Our target was a head-tail adaptor protein from Xanthobacter. The site lay mostly along its β-strands, a kind of surface that can offer a binder both side chains to pack against and backbone groups for hydrogen bonds.

The target sequence: MSAIAALRQRLTHQTCVDLADGAGGTSHAFLSVEQMWGAVETVATEFGVSEERPRAAHGVRITVRAPHTIAPGDRLLLGARVFQVEAVTDADGRGRFSRCHCREEQP

The starting design, a 94-residue minibinder: SRLSPAERRVLTYIVLGAPQAARKRGTVEGAKRTLKKFLRNFREHGSPEAPLLPRAMAIGIEFYEALIAAFDEGDAAVERVVREFLAIVERASQ

Co-folded model of the target and the binder:
């Protein structure tokens, strides 16, 4: 069993698109790409993590197996939990797993 | 019969949004890979936004297939597919 056997959480990968709303603005819509297994880890917020900081978003690191098409600006869902993808990096140095650096949105 | 308002909205969002989502991948190969995932997900699950009857499902499947092929041909082909399918959705909604 590999160290990545903990990829047991079912995620939905969505990508964001900007659609003109006819009222002079744009609205964001998300299209579902696929579901995948992943591991979600909460990370300590760097400077500014204090009891007084707002809980509007939290740092989250999500590991998934390659290949996938996750890119910055996409989001990952775990049930009702929403993670905005800010960066995708190689998790194992060999291109087998990716680490998605995310912020979790609150309702 | 006519597409429901919800079906029209879902298909319109797909037709307008899928090319944009695919282009974000940065290569034709990445775009096509993403569109194939969209197509598979659409076939298996339809849309989380609304239930789709067979006619709406068929239009969406045909759109994704045409769009994948169009990415091999270039931007003009992609634009043509988008225009054609917006018209198809409009006609099916009348």
């Amino acid at each position: 069993m590999s160290a990545i056997a903990a990829l047991r959480q079912r995620l939905t990968h969505q990508t964001c698109v900007d659609l003109a709303d006819g009222a002079g603005g744009t609205s964001h819509a998300f299209l579902s790409v696929e579901q995948m297994w992943g591991a979600v880890e909460t990370v300590a917020t760097e400077f500014g993590v204090s009891e007084e900081r707002p809980r509007a978003a939290h740092g989250v690191r999500i590991t998934v197996r390659a290949p996938h098409t996750i890119a910055p600006g996409d989001r990952l869902l775990l049930g009702a939990r929403v993670f905005q993808v800010e960066a995708v990096t190689d998790a194992d140095g060999r291109g087998r797993f990716s680490r998605c650096h995310c912020r979790e949105e609150q309702p | 019969s006519r597409l429901s308002p919800a079906e029209r909205r879902v298909l319109t969002y797909i037709v307008l949004g899928a090319p944009q989502a695919a282009r974000k991948r940065g290569t034709v190969e990445g775009a096509k890979r993403t569109l194939k995932k969209f197509l598979r997900n659409f076939r298996e699950h339809g849309s989380p936004e609304a239930p789709l009857l067979p006619r709406a499902m068929a239009i969406g499947i045909e759109f994704y297939e045409a769009l994948i092929a169009a990415f091999d041909e270039g931007d003009a082909a992609v634009e043509r597919v988008v225009r054609e399918f917006l018209a198809i959705v409009e006609r099916a909604s009348q």

All the structures and shifts in binding described here came from prediction, with nothing measured at the bench.

The binder began with its main contacts on two helices. From helix 1, Y13 rested on target L19, Q20 lay against target V17 and D18 and hydrogen-bonded to the D18 backbone, and K24 bonded to the backbone of target C16. From helix 2, K37 formed a salt bridge with target E34, and F38 covered target T15, L31, S32 and V33. This was our first working design, meaning the best so far, on which the next mutation was made and against which it was judged.

## Design 1: Q20Y

We began at binder Q20, whose hydrogen bond reached the backbone of target D18, and Q20Y put a tyrosine there. Predicted binding was weaker. The complex could not be modelled reliably, so we could only suspect that a rigid aromatic ring was a poor substitute for the flexible amide.

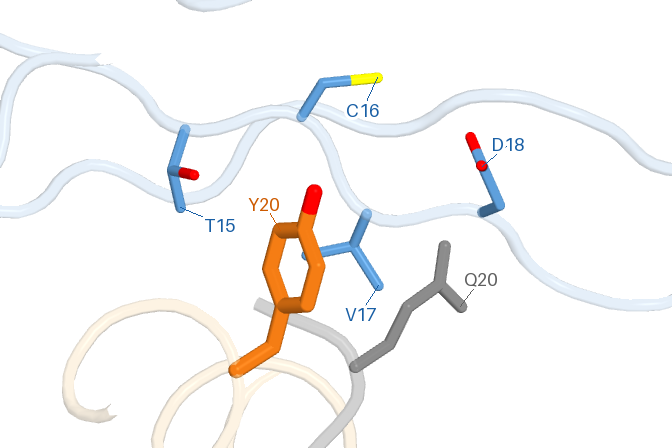
Q20Y, with the old side chain in gray, the new one in orange, and target T15, C16, V17 and D18 in blue. Only one of the repeated predictions is pictured each time, with dashes for its possible hydrogen bonds; the text counts only contacts that most of the models share.

## Design 2: Q20R/A21N

Q20R/A21N gave that same position a long, positive side chain and placed an amide at binder A21, which had only grazed target T15 and V17. The pair was expected to hurt. No dependable binding geometry emerged, and the effects of the two mutations could not be separated.

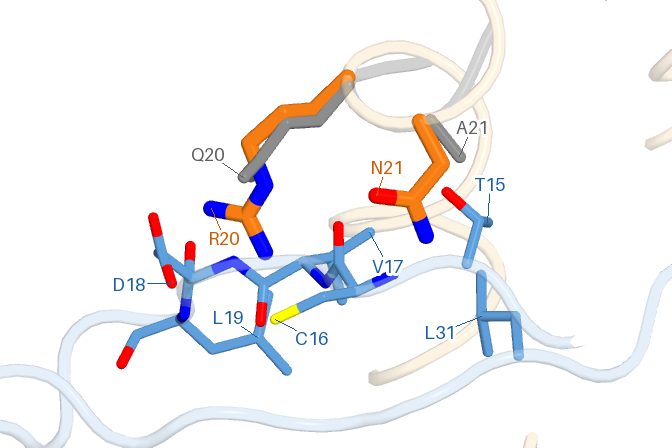
Q20R/A21N laid onto the earlier design's pose, with target T15, C16, V17, D18, L19 and L31.

## Design 3: K37R

Over on helix 2, K37R exchanged the lysine paired with target E34 for arginine. The modelled interface deteriorated. Keeping the positive charge was evidently not enough, although with the binder's placement uncertain, the contacts could not tell us why.

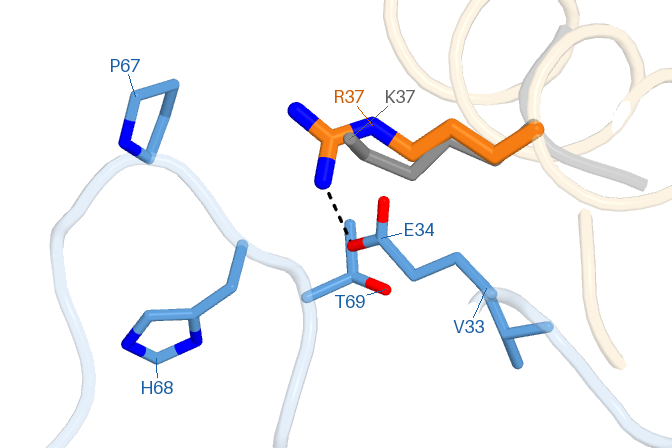
K37R with target V33, E34, P67, H68 and T69.

## Design 4: Q20E

Q20E turned the glutamine beside target V17 and D18 into an acid of nearly the same shape. This was predicted to diminish binding, and it left no trustworthy structure. Charged glutamate cannot donate a side-chain hydrogen bond as glutamine can, and it may also have been repelled by target D18.

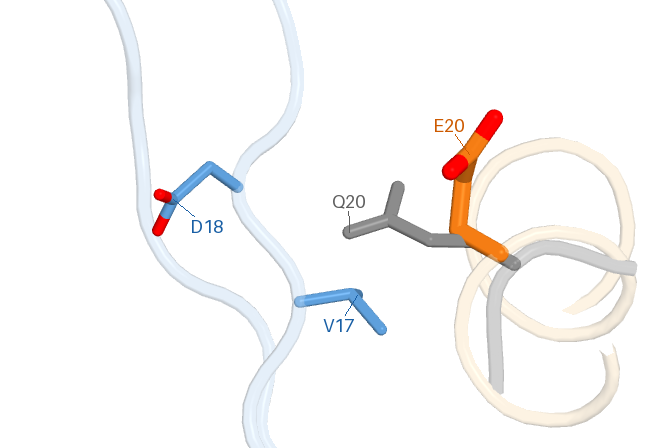
Q20E beside target V17 and D18.

## Design 5: R40P

Binder R40 had no lasting contact with the target, and R40P replaced it with proline. Predicted binding was essentially unchanged, so the mutation was not kept. The proline did not engage the target either, though binder K37 picked up packing against target T69. Proline usually strains a helix, but no net cost showed here.

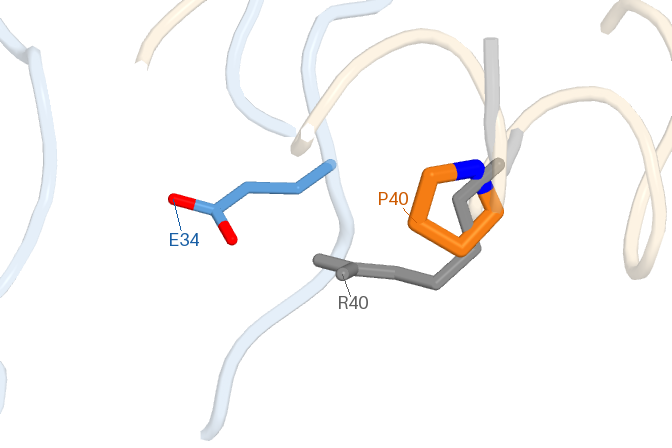
R40P shown with target E34.

## Design 6: A21L

A21L enlarged the alanine that lightly brushed target T15 and V17 into a leucine. In this setting, with the rest of the starting sequence intact, predicted binding was weaker. The leucine could not be located with confidence relative to the target, leaving the cause open.

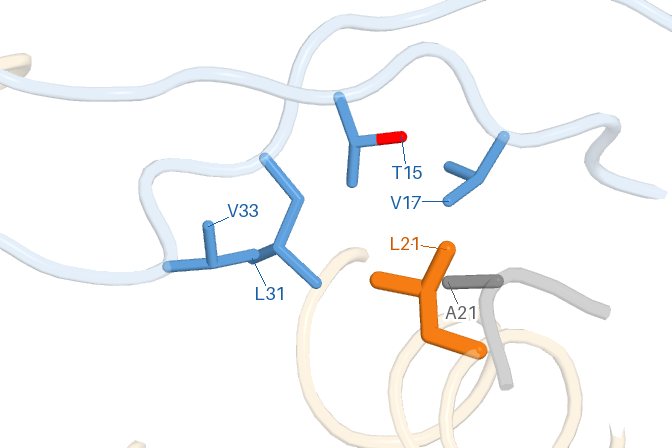
A21L with target T15, V17, L31 and V33.

## Design 7: A21L/K37N

A21L/K37N combined that leucine near target T15 and V17 with an asparagine in place of the lysine bridging to target E34. The modelled interface deteriorated, with no reliable arrangement to inspect. A short, neutral asparagine cannot make a salt bridge, but A21L had already been unfavorable alone, so we could not assign the loss to K37N.

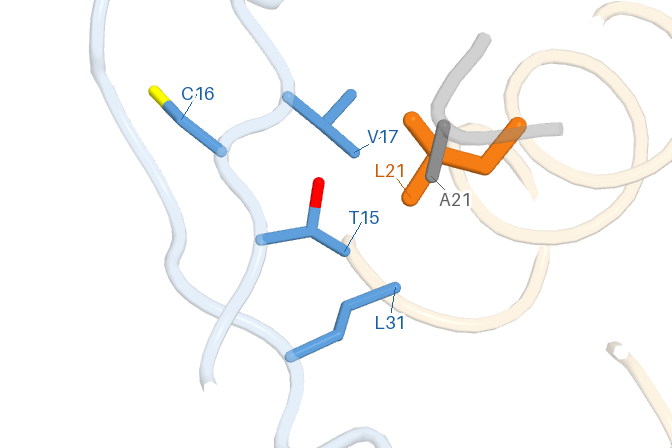
A21L amid target T15, C16, V17 and L31.

## Design 8: G17E/R33F

Binder G17 just skimmed target V17, L19 and L31, while binder R33 made no consistent contact. G17E/R33F changed both, and the combination was predicted to diminish binding. How this variant docked was unclear. An acid facing such a hydrophobic patch was a plausible liability, though the phenylalanine could also have contributed.

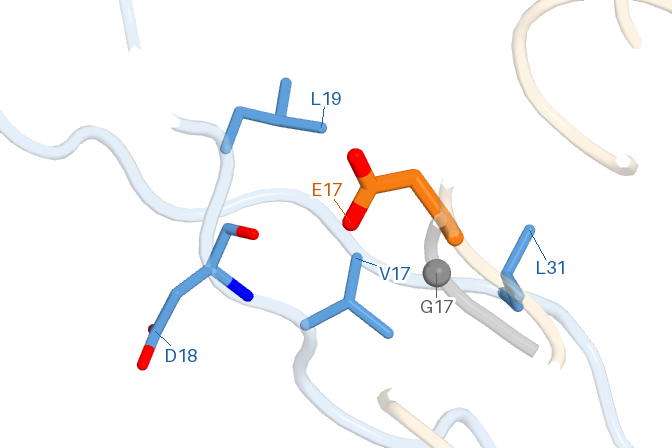
G17E with target V17, D18, L19 and L31.

## Design 9: L16F/A21S

L16F/A21S altered two marginal contacts, putting an aromatic ring on the binder near target L19 and a hydroxyl near target T15 and V17. Together they were expected to hurt. The modelled complex was too uncertain to explain the result, and neither mutation was tried alone.

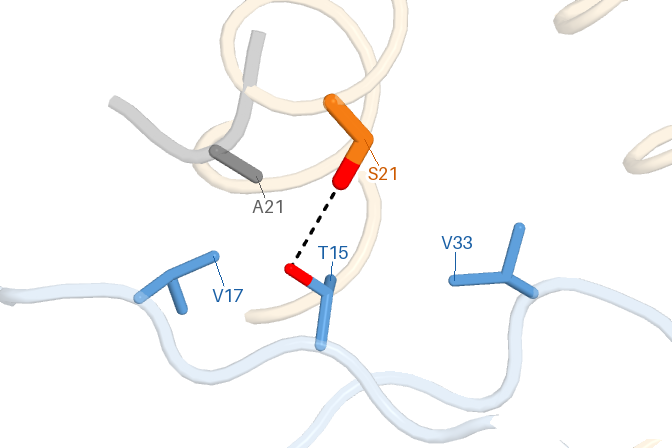
A21S with target T15, V17 and V33.

## Design 10: R40S

R40S swapped the helix 2 arginine that had no regular partner on the target for a small serine. The modelled interface held level, and the working design stayed as it was. Like proline, serine found no stable contact, suggesting that this position had little say in binding.

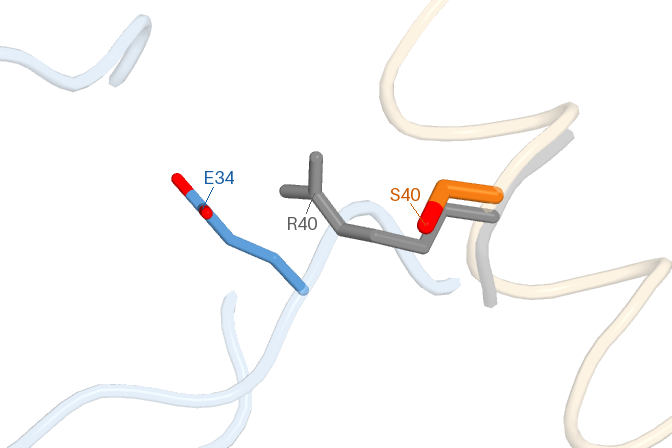
R40S shown with target E34.

## Design 11: Q20H

With Q20H, histidine took over from the glutamine bonded to the backbone of target D18. Predicted binding came out weaker, without a well-defined complex. Histidine can form hydrogen bonds, as can tyrosine, so the position probably depended on glutamine's particular reach and geometry.

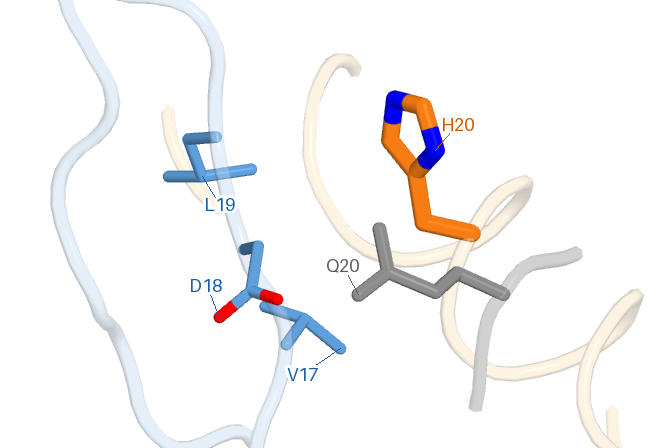
Q20H beside target V17, D18 and L19.

## Design 12: F38M

F38M replaced the ring lying across target T15, L31, S32 and V33 with a flexible methionine. The modelled interface improved greatly, and this became the working design.

Binder M38 packed against target L31 and V33, and its backbone formed a hydrogen bond with the backbone of V33. Elsewhere, binder K24 gained a hydrogen bond to target T15, and binder N41 settled against target E34. Methionine may have adapted to the hydrophobic patch in a way that let helix 2 sit more favorably on the strand.

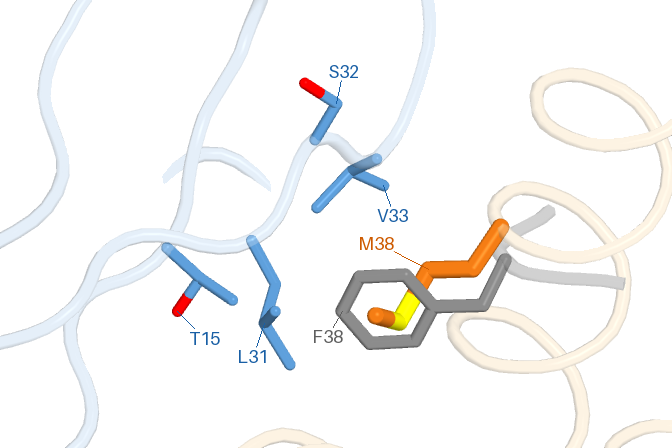
F38M with target T15, L31, S32 and V33.

## Design 13: Q20T/M38F

Q20T/M38F shortened the residue bonded to target D18 and returned the methionine on target L31 and V33 to phenylalanine. Predicted binding was far weaker. Binder T20 merely grazed target V17, and binder F38 resumed its old packing without the backbone bond to target V33. Undoing F38M likely accounted for much of the drop, while the threonine's share remained unknown.

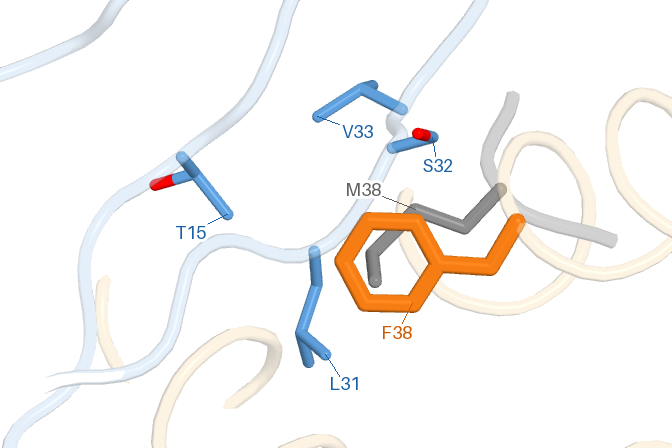
M38F with target T15, L31, S32 and V33.

## Design 14: G17L

G17L added a hydrophobic side chain where glycine had scarcely met target V17, L19 and L31. It was expected neither to help nor to hurt, and was not carried forward.

Binder L17 did pack against target L19 and L31. Binder Y13 shifted from target L19 to L31 and bonded to the backbone of target F30, while binder R25 bonded to that of target T69. However, binder Q20 lost its packing on target D18, and binder K24 its bond to target T15. The gains and losses seemed to cancel.

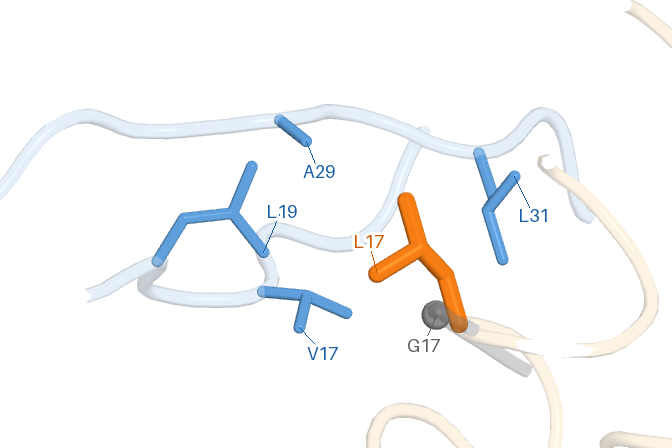
G17L with target V17, L19, A29 and L31.

## Design 15: M38W

M38W put a bulky tryptophan in place of the methionine resting on target L31 and V33. Predicted binding stayed about the same, so methionine remained.

Binder W38 spread over target T15, V33, E34 and T69 and hydrogen-bonded to T69, but lacked the backbone bond to V33. Among other shifts, binder R25 bonded to the backbone of target T69, and binder K37 traded packing on target V33 and E34 for P67. Since this larger ring was tolerated, size alone was unlikely to explain phenylalanine's poorer showing. Tryptophan perhaps compensated through its added reach and polar NH group.

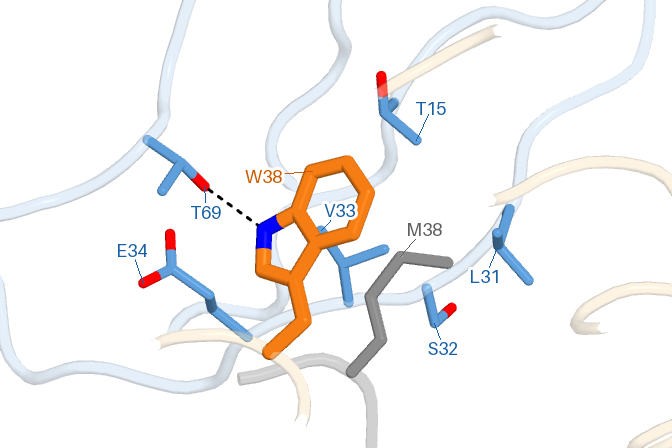
M38W with target T15, L31, S32, V33, E34 and T69.

## Design 16: A21L

A21L again replaced the alanine that brushed target T15 and V17, now in a binder carrying M38. It was predicted to boost binding and joined the working design. Binder L21 packed against target T15 and L31, and binder H45 gained a hydrogen bond to target Q35. Binder Q20 gave up its packing on target V17 and D18, and binder K24 its bond to target T15.

Recall that this very mutation had been unfavorable alongside F38. Phenylalanine had also covered target T15 and L31, so the two side chains may have competed for space that methionine left available.

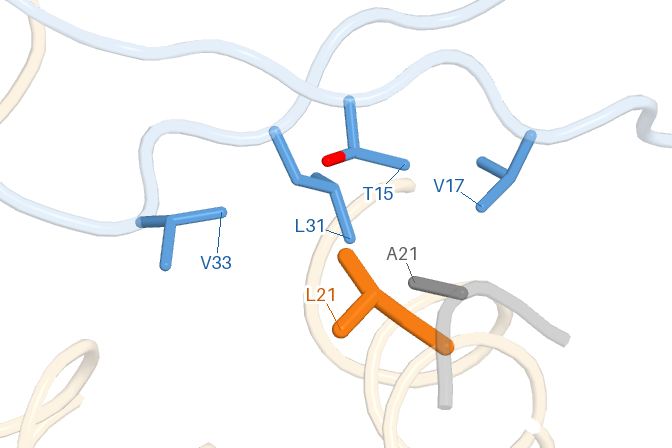
A21L with target T15, V17, L31 and V33.

## Design 17: L16R

By now binder L16 lay against target L19, and L16R changed it to arginine. The modelled interface was about as good as before, and leucine was retained. Arginine kept that packing and added a hydrogen bond to the backbone of target A20, a gain possibly offset by the cost of restraining and desolvating a long, charged side chain.

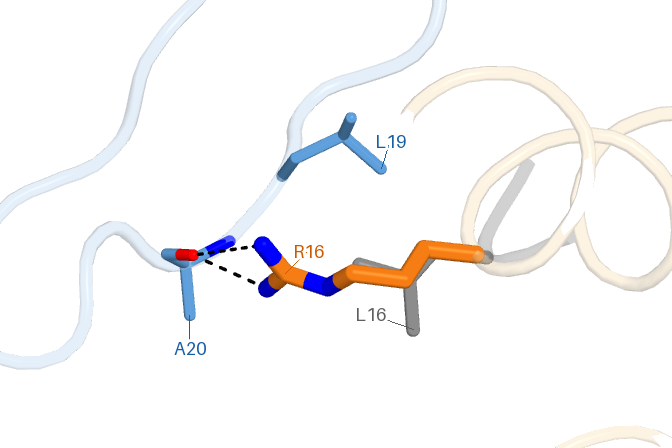
L16R beside target L19 and A20.

## Design 18: Y13E/K24R

Y13E/K24R replaced the tyrosine lying on target L19 and A29 with glutamate, and the lysine now only brushing target C16 with arginine. Predicted binding was stronger, and both mutations were kept.

Binder E13 still packed against target L19 and A29, and binder R24 restored a hydrogen bond to the backbone of target C16. The backbone bond between binder M38 and target V33 was lost, so it appeared dispensable. Arginine's reach offered a plausible explanation for the gain, but neither mutation was isolated.

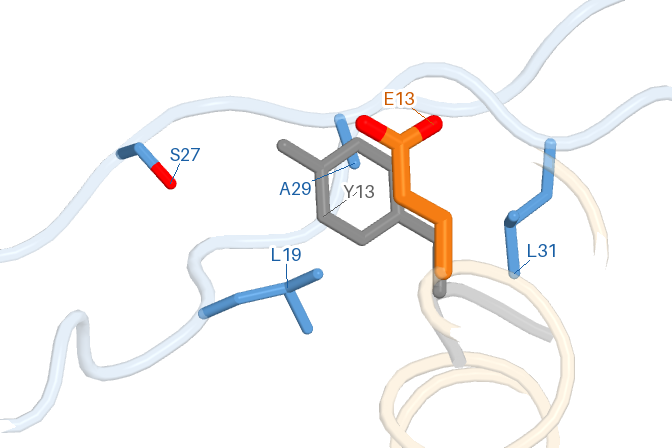
Y13E with target L19, S27, A29 and L31.

## What the predictions favored

Design 18 ranked best overall. It carried Y13E/A21L/K24R/F38M, with a confidently modelled interface and far stronger predicted binding than the start.

Its sequence: SRLSPAERRVLTEIVLGAPQLARRRGTVEGAKRTLKKMLRNFREHGSPEAPLLPRAMAIGIEFYEALIAAFDEGDAAVERVVREFLAIVERASQ

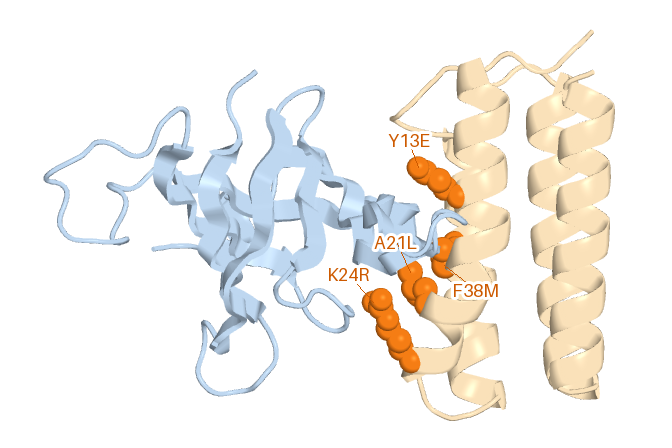
The whole final complex, with the target in pale blue, the binder in pale orange, and side chains that differ from the start as orange spheres.

The predictions favored a hydrophobic center, with binder L21 on target T15 and L31 and a flexible binder M38 on target L31 and V33. Nearby, binder E13 and L16 covered target L19.

Around that center, they favored polar side chains of suitable reach. Binder Q20 and R24 bonded to the target backbone at D18 and C16, and binder K37 paired with target E34. Farther along, binder N41 met target V33 and E34, and binder H45 bonded to target Q35. In the following loop, binder P48 rested on target L77, while binder E49 bonded to target Q14 and formed a salt bridge with target R75.

As for what to avoid in the binder, the predictions argued against replacing Q20, exchanging K37 even for arginine, and using phenylalanine at 38, especially beside L21. Extra contacts from positions 16 and 17 brought no net gain. Above all, this target favored a binder whose hydrophobic side chains fitted together over its strands, flanked by hydrogen bonds to its backbone.